Side-chain swaps in a nanobody modelled against a Streptomyces ComF family protein

Target, a ComF family protein from Streptomyces: MRESWQSLPREIAGLVLPEGCAGCGRPRVRDRLCEECSSVLKGAVPRRVWPARVPSGLPRVYGALTYTGGVRAALLAHKERGALGLAAPLGAALACAVRMAANAPQAPAHPSPHTRLPTASARCGPPSRDGGPHPRRRVPVTLVPVPSSRRAVAGRGHDPVRGLAQEAARTLRKEGMAVRVLPVLRQRRSVVDQSGLTATQRTANVAGALEAAPAGRRLLGAGRVVLVDDVMTTGASLTEAARALGGVASAAVLAVRTDG

Starting nanobody (VHH): QLQLVESGGGLVQAGGSMRLSCAASGSIEGTAMGWHRQAPGKQRELVAAIGNGNTEYDDSVKGRFTISRDNTKNTVYLQMNSLKVEDTAVYYCARIVGHVDGSRYWGQGTQVTVSS

This is the structural model for those sequences.
Amino acid sequence: MRESWQSLPREIAGLVLPEGCAGCGRPRVRDRLCEECSSVLKGAVPRRVWPARVPSGLPRVYGALTYTGGVRAALLAHKERGALGLAAPLGAALACAVRMAANAPQAPAHPSPHTRLPTASARCGPPSRDGGPHPRRRVPVTLVPVPSSRRAVAGRGHDPVRGLAQEAARTLRKEGMAVRVLPVLRQRRSVVDQSGLTATQRTANVAGALEAAPAGRRLLGAGRVVLVDDVMTTGASLTEAARALGGVASAAVLAVRTDG
Amino acid sequence: QLQLVESGGGLVQAGGSMRLSCAASGSIEGTAMGWHRQAPGKQRELVAAIGNGNTEYDDSVKGRFTISRDNTKNTVYLQMNSLKVEDTAVYYCARIVGHVDGSRYWGQGTQVTVSS
């Protein structure tokens, strides 16, 4: 009897993804994460984050975690292997950054000397709802995921950033926020075009520009838009996404990579 | 390696003004820079940050302090107006990479003392 080719990838994925924790490899965990790795995600404290060099037009970016160790391993397992059991805990951590981004000043791209700076003491999770008037609490928030390349999505059969945004939105809706996900961005068709073969050597240049269909832009409405991505390194993807949308005040990422 | 040198601190009466300068040994164009402060017995906290085209301020200094930069002089400034005794601290310039609390490349600091 011949196994299908889909059976082979699952066996390989099982061998690559240890039975243990997706973050640290610790054996005998009931979920995809051990208590320690789960606690790291649950303990995320969203903060304002900056790349080493700040592109012109980069939105205000808030990050939940640092891209190291178990966070990196868990995100790679979710991203490359479709480990669906990781989407909820990763999305919950991302939700903390989304909440902060959604409450950020709605200033234009130009700096404002009056913009508040969040402190490290901000906890993940909803603030008390017994506070004073917050005129922006009911403003709908639209999450716009930064798309993966068309080639990568076709190869995997899914878009991991979109999935994370959906899980973050679910978390925030349980907390009473009016949140939706509109995946209105996509990458423009490659210059190599539809007839060209892509090989490994197409270490291909950066996916060129992103675009938003005109109908998609109209669906964004007057509410608040928050760009969402999994990892920020240089901010180039977020900057391009903001350009394609005509400017965006804030963005949220699951992790920031702080290489030198 | 980037070096940052703060200057301009000193003694000032409450209600007064002061301008701090942070001279960088190399180009700071296109980077995120910040002013932090540390009062006696307290943790260092971010006061103001400036990126490429955007600025941010702690609520305690909002409307009183202004961060700016001159890329041709590789210098970052903090204009402090309407100073309060609570603003007494050592002020540090830093280059910000990643989380704002994990800033890299710190100066030696300059003391600001606000007398009542």

The site centred on target residues R47 to R60, a mostly looped, arginine-rich stretch. Binder A32, A49 and I96 packed against target W50, while binder G30 and G98 formed backbone hydrogen bonds with target V54 and W50, respectively. Numbering is sequential along each chain and follows no antibody scheme.

All structures and outcomes here were computed, not measured. Each candidate was built on and compared with the baseline, the best design so far.

The first candidate combined G30R, G53N and D58L. G30 bonded to the target V54 backbone, G53 grazed target A109 and H110, and D58 had no lasting contact. Predicted binding held about steady, and the baseline stayed. R30 kept the backbone bond but brought its positive charge near target R53, perhaps offsetting contacts gained elsewhere.

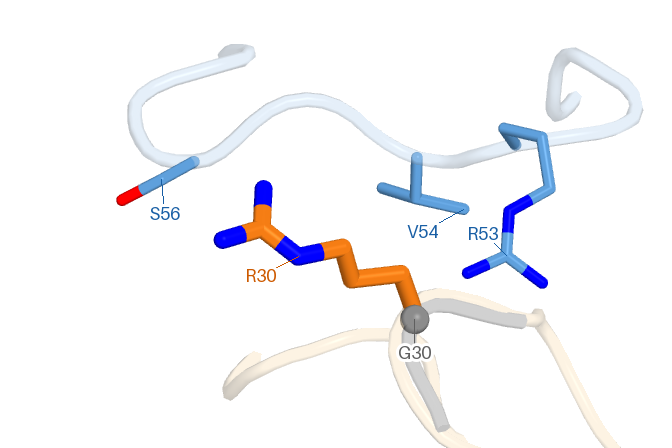
G30R beside target R53, V54 and S56, with the old side chain gray, the new one orange and target residues blue. Only one of the repeated predictions is pictured each time, with dashes for its possible hydrogen bonds; the text goes by what most predictions agree on, which may be fewer bonds.

A49I and G98K replaced two residues touching target W50. This candidate performed far worse than the baseline in the model and was dropped. No reliable pose emerged; either larger side chain may have crowded the tryptophan.

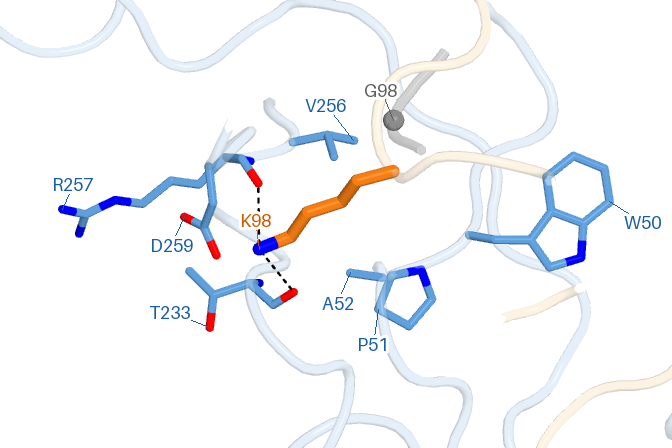
G98K with target W50, P51 and A52.

Next came T55N, D58M and H99W. T55 grazed target R60, D58 was free of steady contact, and H99 lay against target R47, V49 and V256 while hydrogen-bonding to T66. The candidate was predicted to bind about as strongly as the baseline and was not kept. W99 added packing with target G63 and L65, to no evident net benefit.

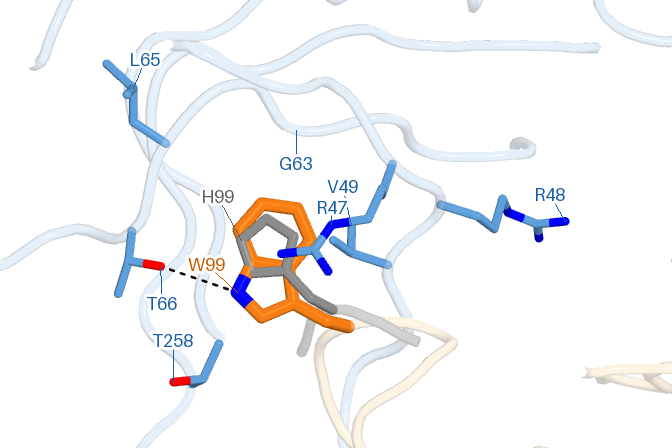
H99W with target R47, V49, G63, L65 and T66.

V97F and G98I altered neighbours that packed against target A52 and bonded to target W50, respectively. Modelled binding became far worse, and both swaps were discarded. The complex could not be placed reliably, possibly because the added bulk held the two backbones apart.

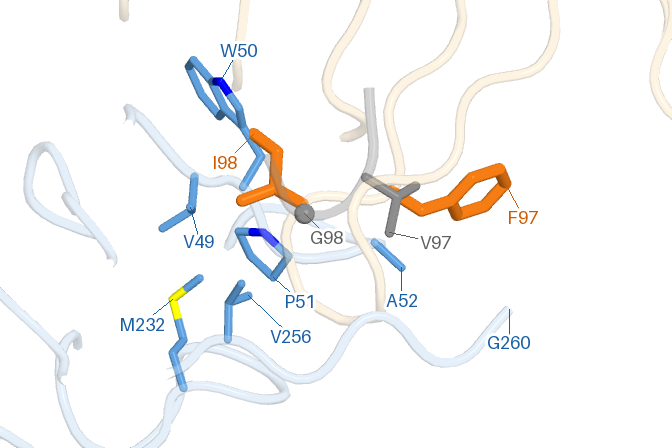
G98I and V97F laid onto the baseline pose, near target W50 and A52.

A32I and N52W changed a residue resting on target W50 and another that packed against target V54 and bonded to its backbone. The prediction was that binding would be severely compromised, so the baseline stood. With no dependable pose, crowding at either position was only a plausible cause.

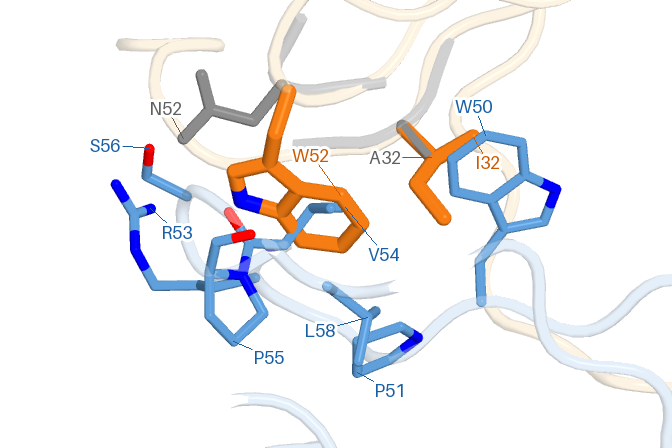
N52W and A32I laid onto the baseline pose, near target W50 and V54.

A49Y was paired with E56M. A49 touched target W50, and E56 formed salt bridges with target R48 and R60. Modelling suggested a large loss of affinity, and the pair was set aside. No convincing pose was found. Methionine cannot form those salt bridges, and tyrosine may not have fitted, but the effects were inseparable.

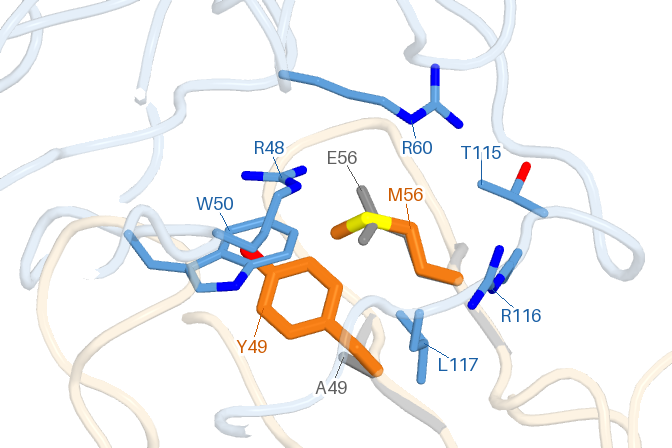
E56M and A49Y laid onto the baseline pose, near target R48, W50 and R60.

G30E and T31Y lay in CDR1, where G30 bonded to target V54 and T31 only brushed target A52, R53 and V54. Predicted binding tightened, and this candidate became the baseline. E30 kept the backbone bond and formed a salt bridge with target R53, against which Y31 packed. Binder E29 lost its bond to that arginine, binder N52 traded its bond to target V54 for one to L58, and binder N54 gained packing with target R60. Meeting R53 with both an acid and a ring probably explained the gain.

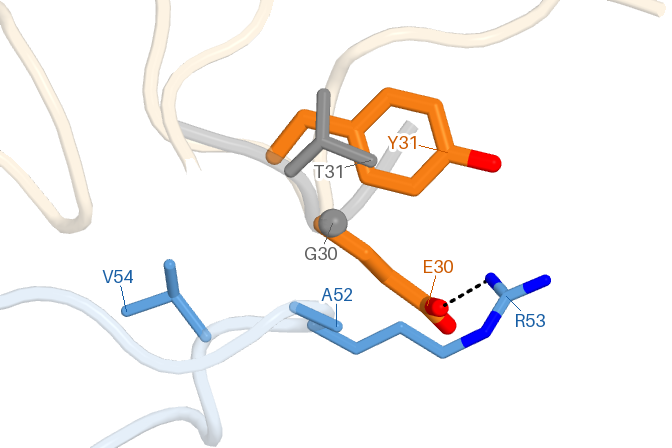
G30E and T31Y with target A52, R53 and V54.

A32I and G98W changed one residue packed against target W50 and another bonded to its backbone. The candidate's computed performance fell far below the baseline's, and it was rejected. It gave no reliable pose, again suggesting little room around that tryptophan.

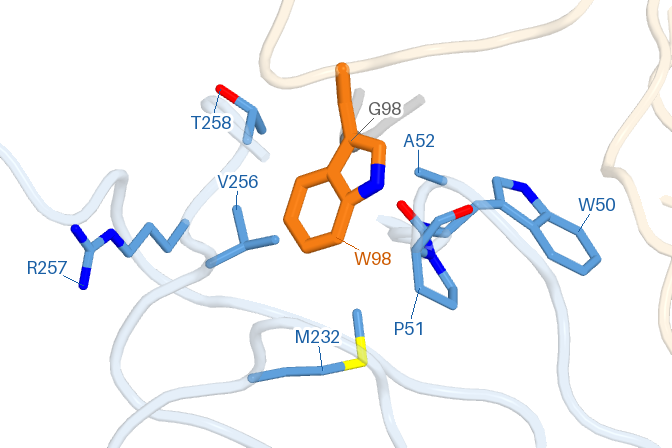
G98W laid onto the baseline pose, near target W50, P51 and A52.

N52G, V100E and R104K followed. N52 packed against target V54 and bonded to the P55 and L58 backbones, V100 had no steady partner, and R104 bonded to the target T258 backbone. In the model this candidate seemed to bind more strongly, and all three swaps were carried forward. G52 only skimmed the target, E100 made no lasting contact, and K104 bonded to the target G260 backbone. These contacts did not explain the gain, though extra negative charge may have suited the basic site.

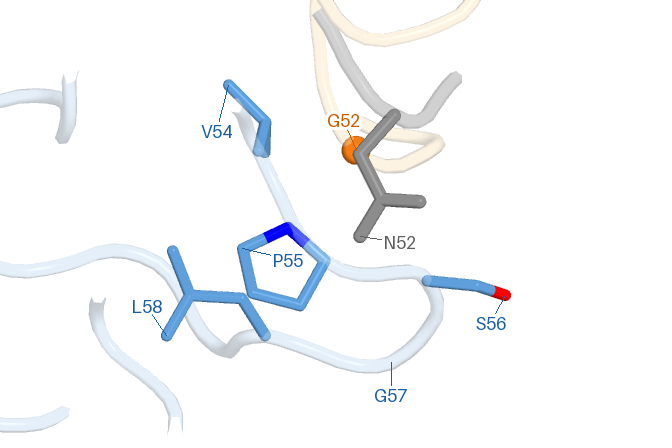
N52G with target V54, P55 and L58.

E56D was combined with H99D. E56 formed salt bridges with target R48 and R60 and packed against R48 and W50, while H99 now rested on target R47. Predicted binding improved, making this the new baseline. D56 kept both salt bridges, D99 added one with target R47, and binder N54 gained a bond to the target L58 backbone. The new charge pair was a likely contributor, although neither swap was tested alone.

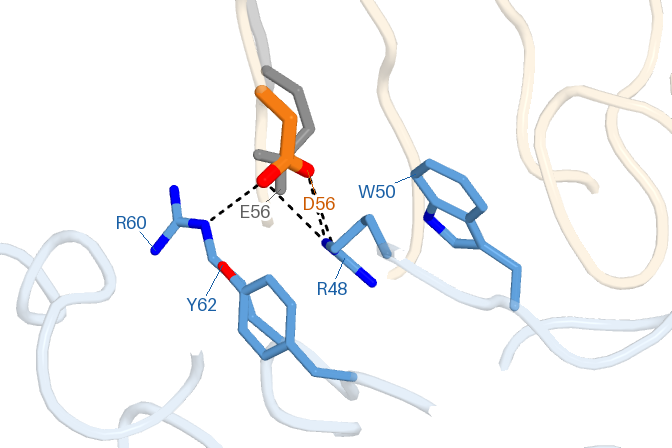
E56D with target R48, W50, R60 and Y62.

Y31F, G51T and G52E replaced the tyrosine against target R53 and two glycines that lightly touched target V54. Binding was expected to be essentially unaffected, and the baseline was retained. F31 still packed against the arginine, suggesting that the hydroxyl was dispensable. T51 met target V54 and E52 bonded to target S56, but binder R95 came close to target R53, where repulsion may have cancelled any benefit.

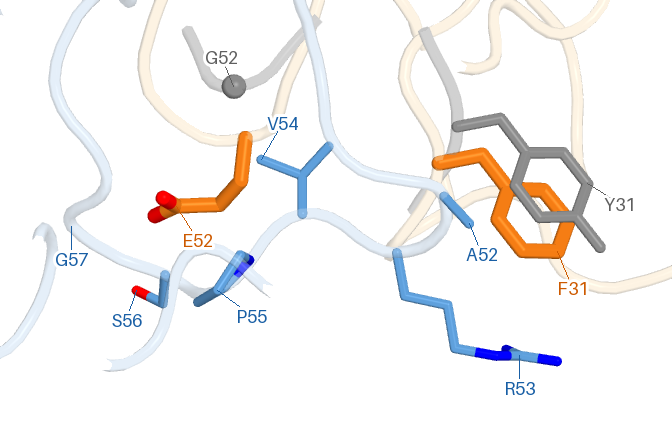
Y31F and G52E with target R53, V54 and S56.

Another candidate carried Y31G, G52R and V97L. Y31 lay against target R53, G52 skimmed the loop around target P55, and V97 packed against target A52 and T258. Modelling indicated a steep loss of affinity, and the swaps were dropped. No trustworthy pose showed why; the missing ring, the added positive charge or leucine's different shape could each have mattered.

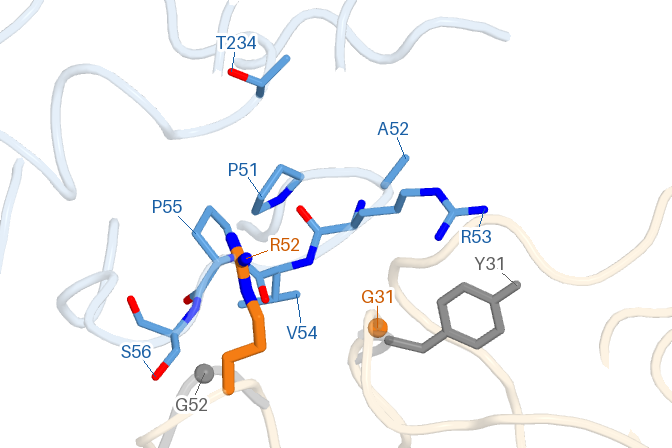
G52R and Y31G laid onto the baseline pose, near target R53, V54 and P55.

E30D, N54L and V97I came together. E30 paired with target R53, N54 bonded to target L58 and packed against R60, and V97 touched target A52 and T258. Predicted binding stayed level, leaving the baseline in place. D30 kept the salt bridge and I97 the packing, while L54 exchanged the hydrogen bond for contact with target P59, apparently an even trade.

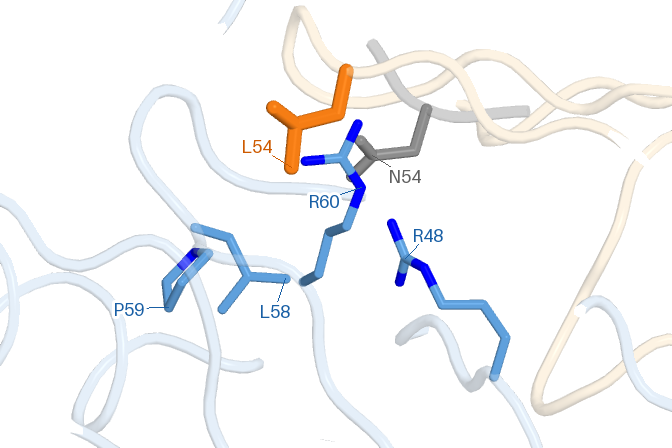
N54L with target L58, P59 and R60.

V97T and G98A altered the valine against target A52 and T258 and the glycine bonded to target W50. The candidate was computed to perform worse than the baseline and was not adopted. T97 merely brushed target W50, A98 bonded to target R47 instead, and binder D99 and D101 lost their salt bridges to that arginine. Even these modest swaps appeared to displace CDR3.

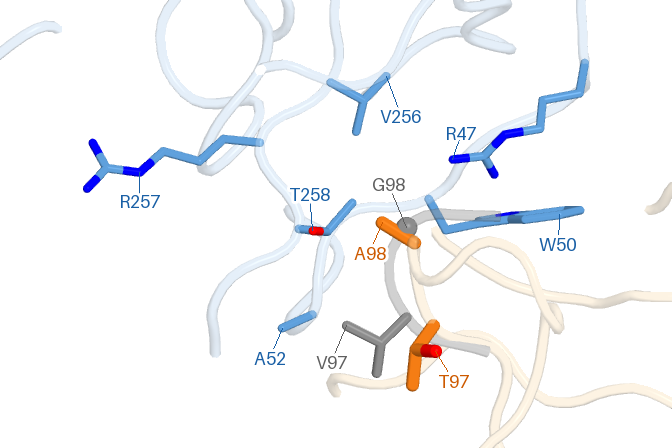
G98A and V97T with target R47, W50, A52 and T258.

N54W and V97M replaced residues contacting target L58 and R60, and target A52 and T258, respectively. The candidate was predicted to bind far less strongly, so the baseline remained. W54 packed against target R48 and W50, while M97 made only glancing contact with target W50 and A52, suggesting a shift into a poorer fit.

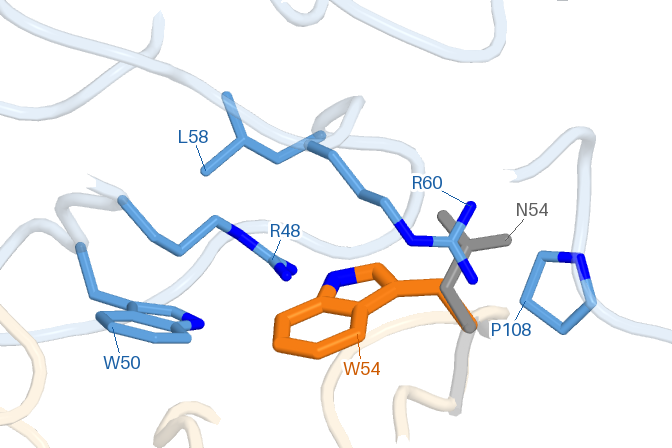
N54W near target R48, W50 and R60, with the old binder laid onto the new pose.

A32H, G52E and G98Q changed two contacts with target W50 and the glycine near target P55. Modelled binding got far worse, and the candidate was discarded without yielding a reliable pose. Because G52E had been tolerated in another combination, the swaps beside the tryptophan were the likelier cause.

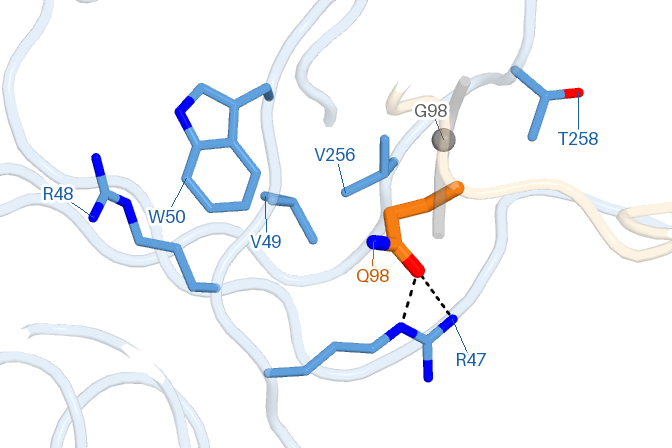
G98Q with target R47, V49 and W50.

The best design overall carried G30E, T31Y, N52G, E56D, H99D, V100E and R104K. It was predicted to bind far better than the starting nanobody, and its interface was modelled with confidence.

Final sequence: QLQLVESGGGLVQAGGSMRLSCAASGSIEEYAMGWHRQAPGKQRELVAAIGGGNTDYDDSVKGRFTISRDNTKNTVYLQMNSLKVEDTAVYYCARIVGDEDGSKYWGQGTQVTVSS

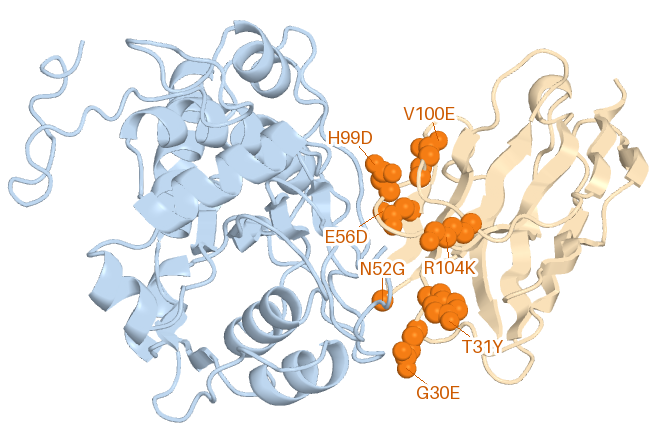
The final complex, with the target pale blue, the binder pale orange and side chains that differ from the start as orange spheres.

Overall, the predictions favored acidic side chains facing the target's arginines: binder position 30 for R53, 56 for R48 and R60, and 99 and 101 for R47. They also favored an aromatic ring at binder position 31 and valine or isoleucine at 97, while glycine sufficed at 52 and asparagine or leucine served at 54. Around target W50, they favored keeping binder A32, A49, I96 and the backbone-bonded G98. Every candidate that enlarged position 32, 49 or 98 fared worse, although none of those swaps was made alone. Bulk at these positions was the clearest thing to avoid, and positive charge near target R53 brought no predicted gain.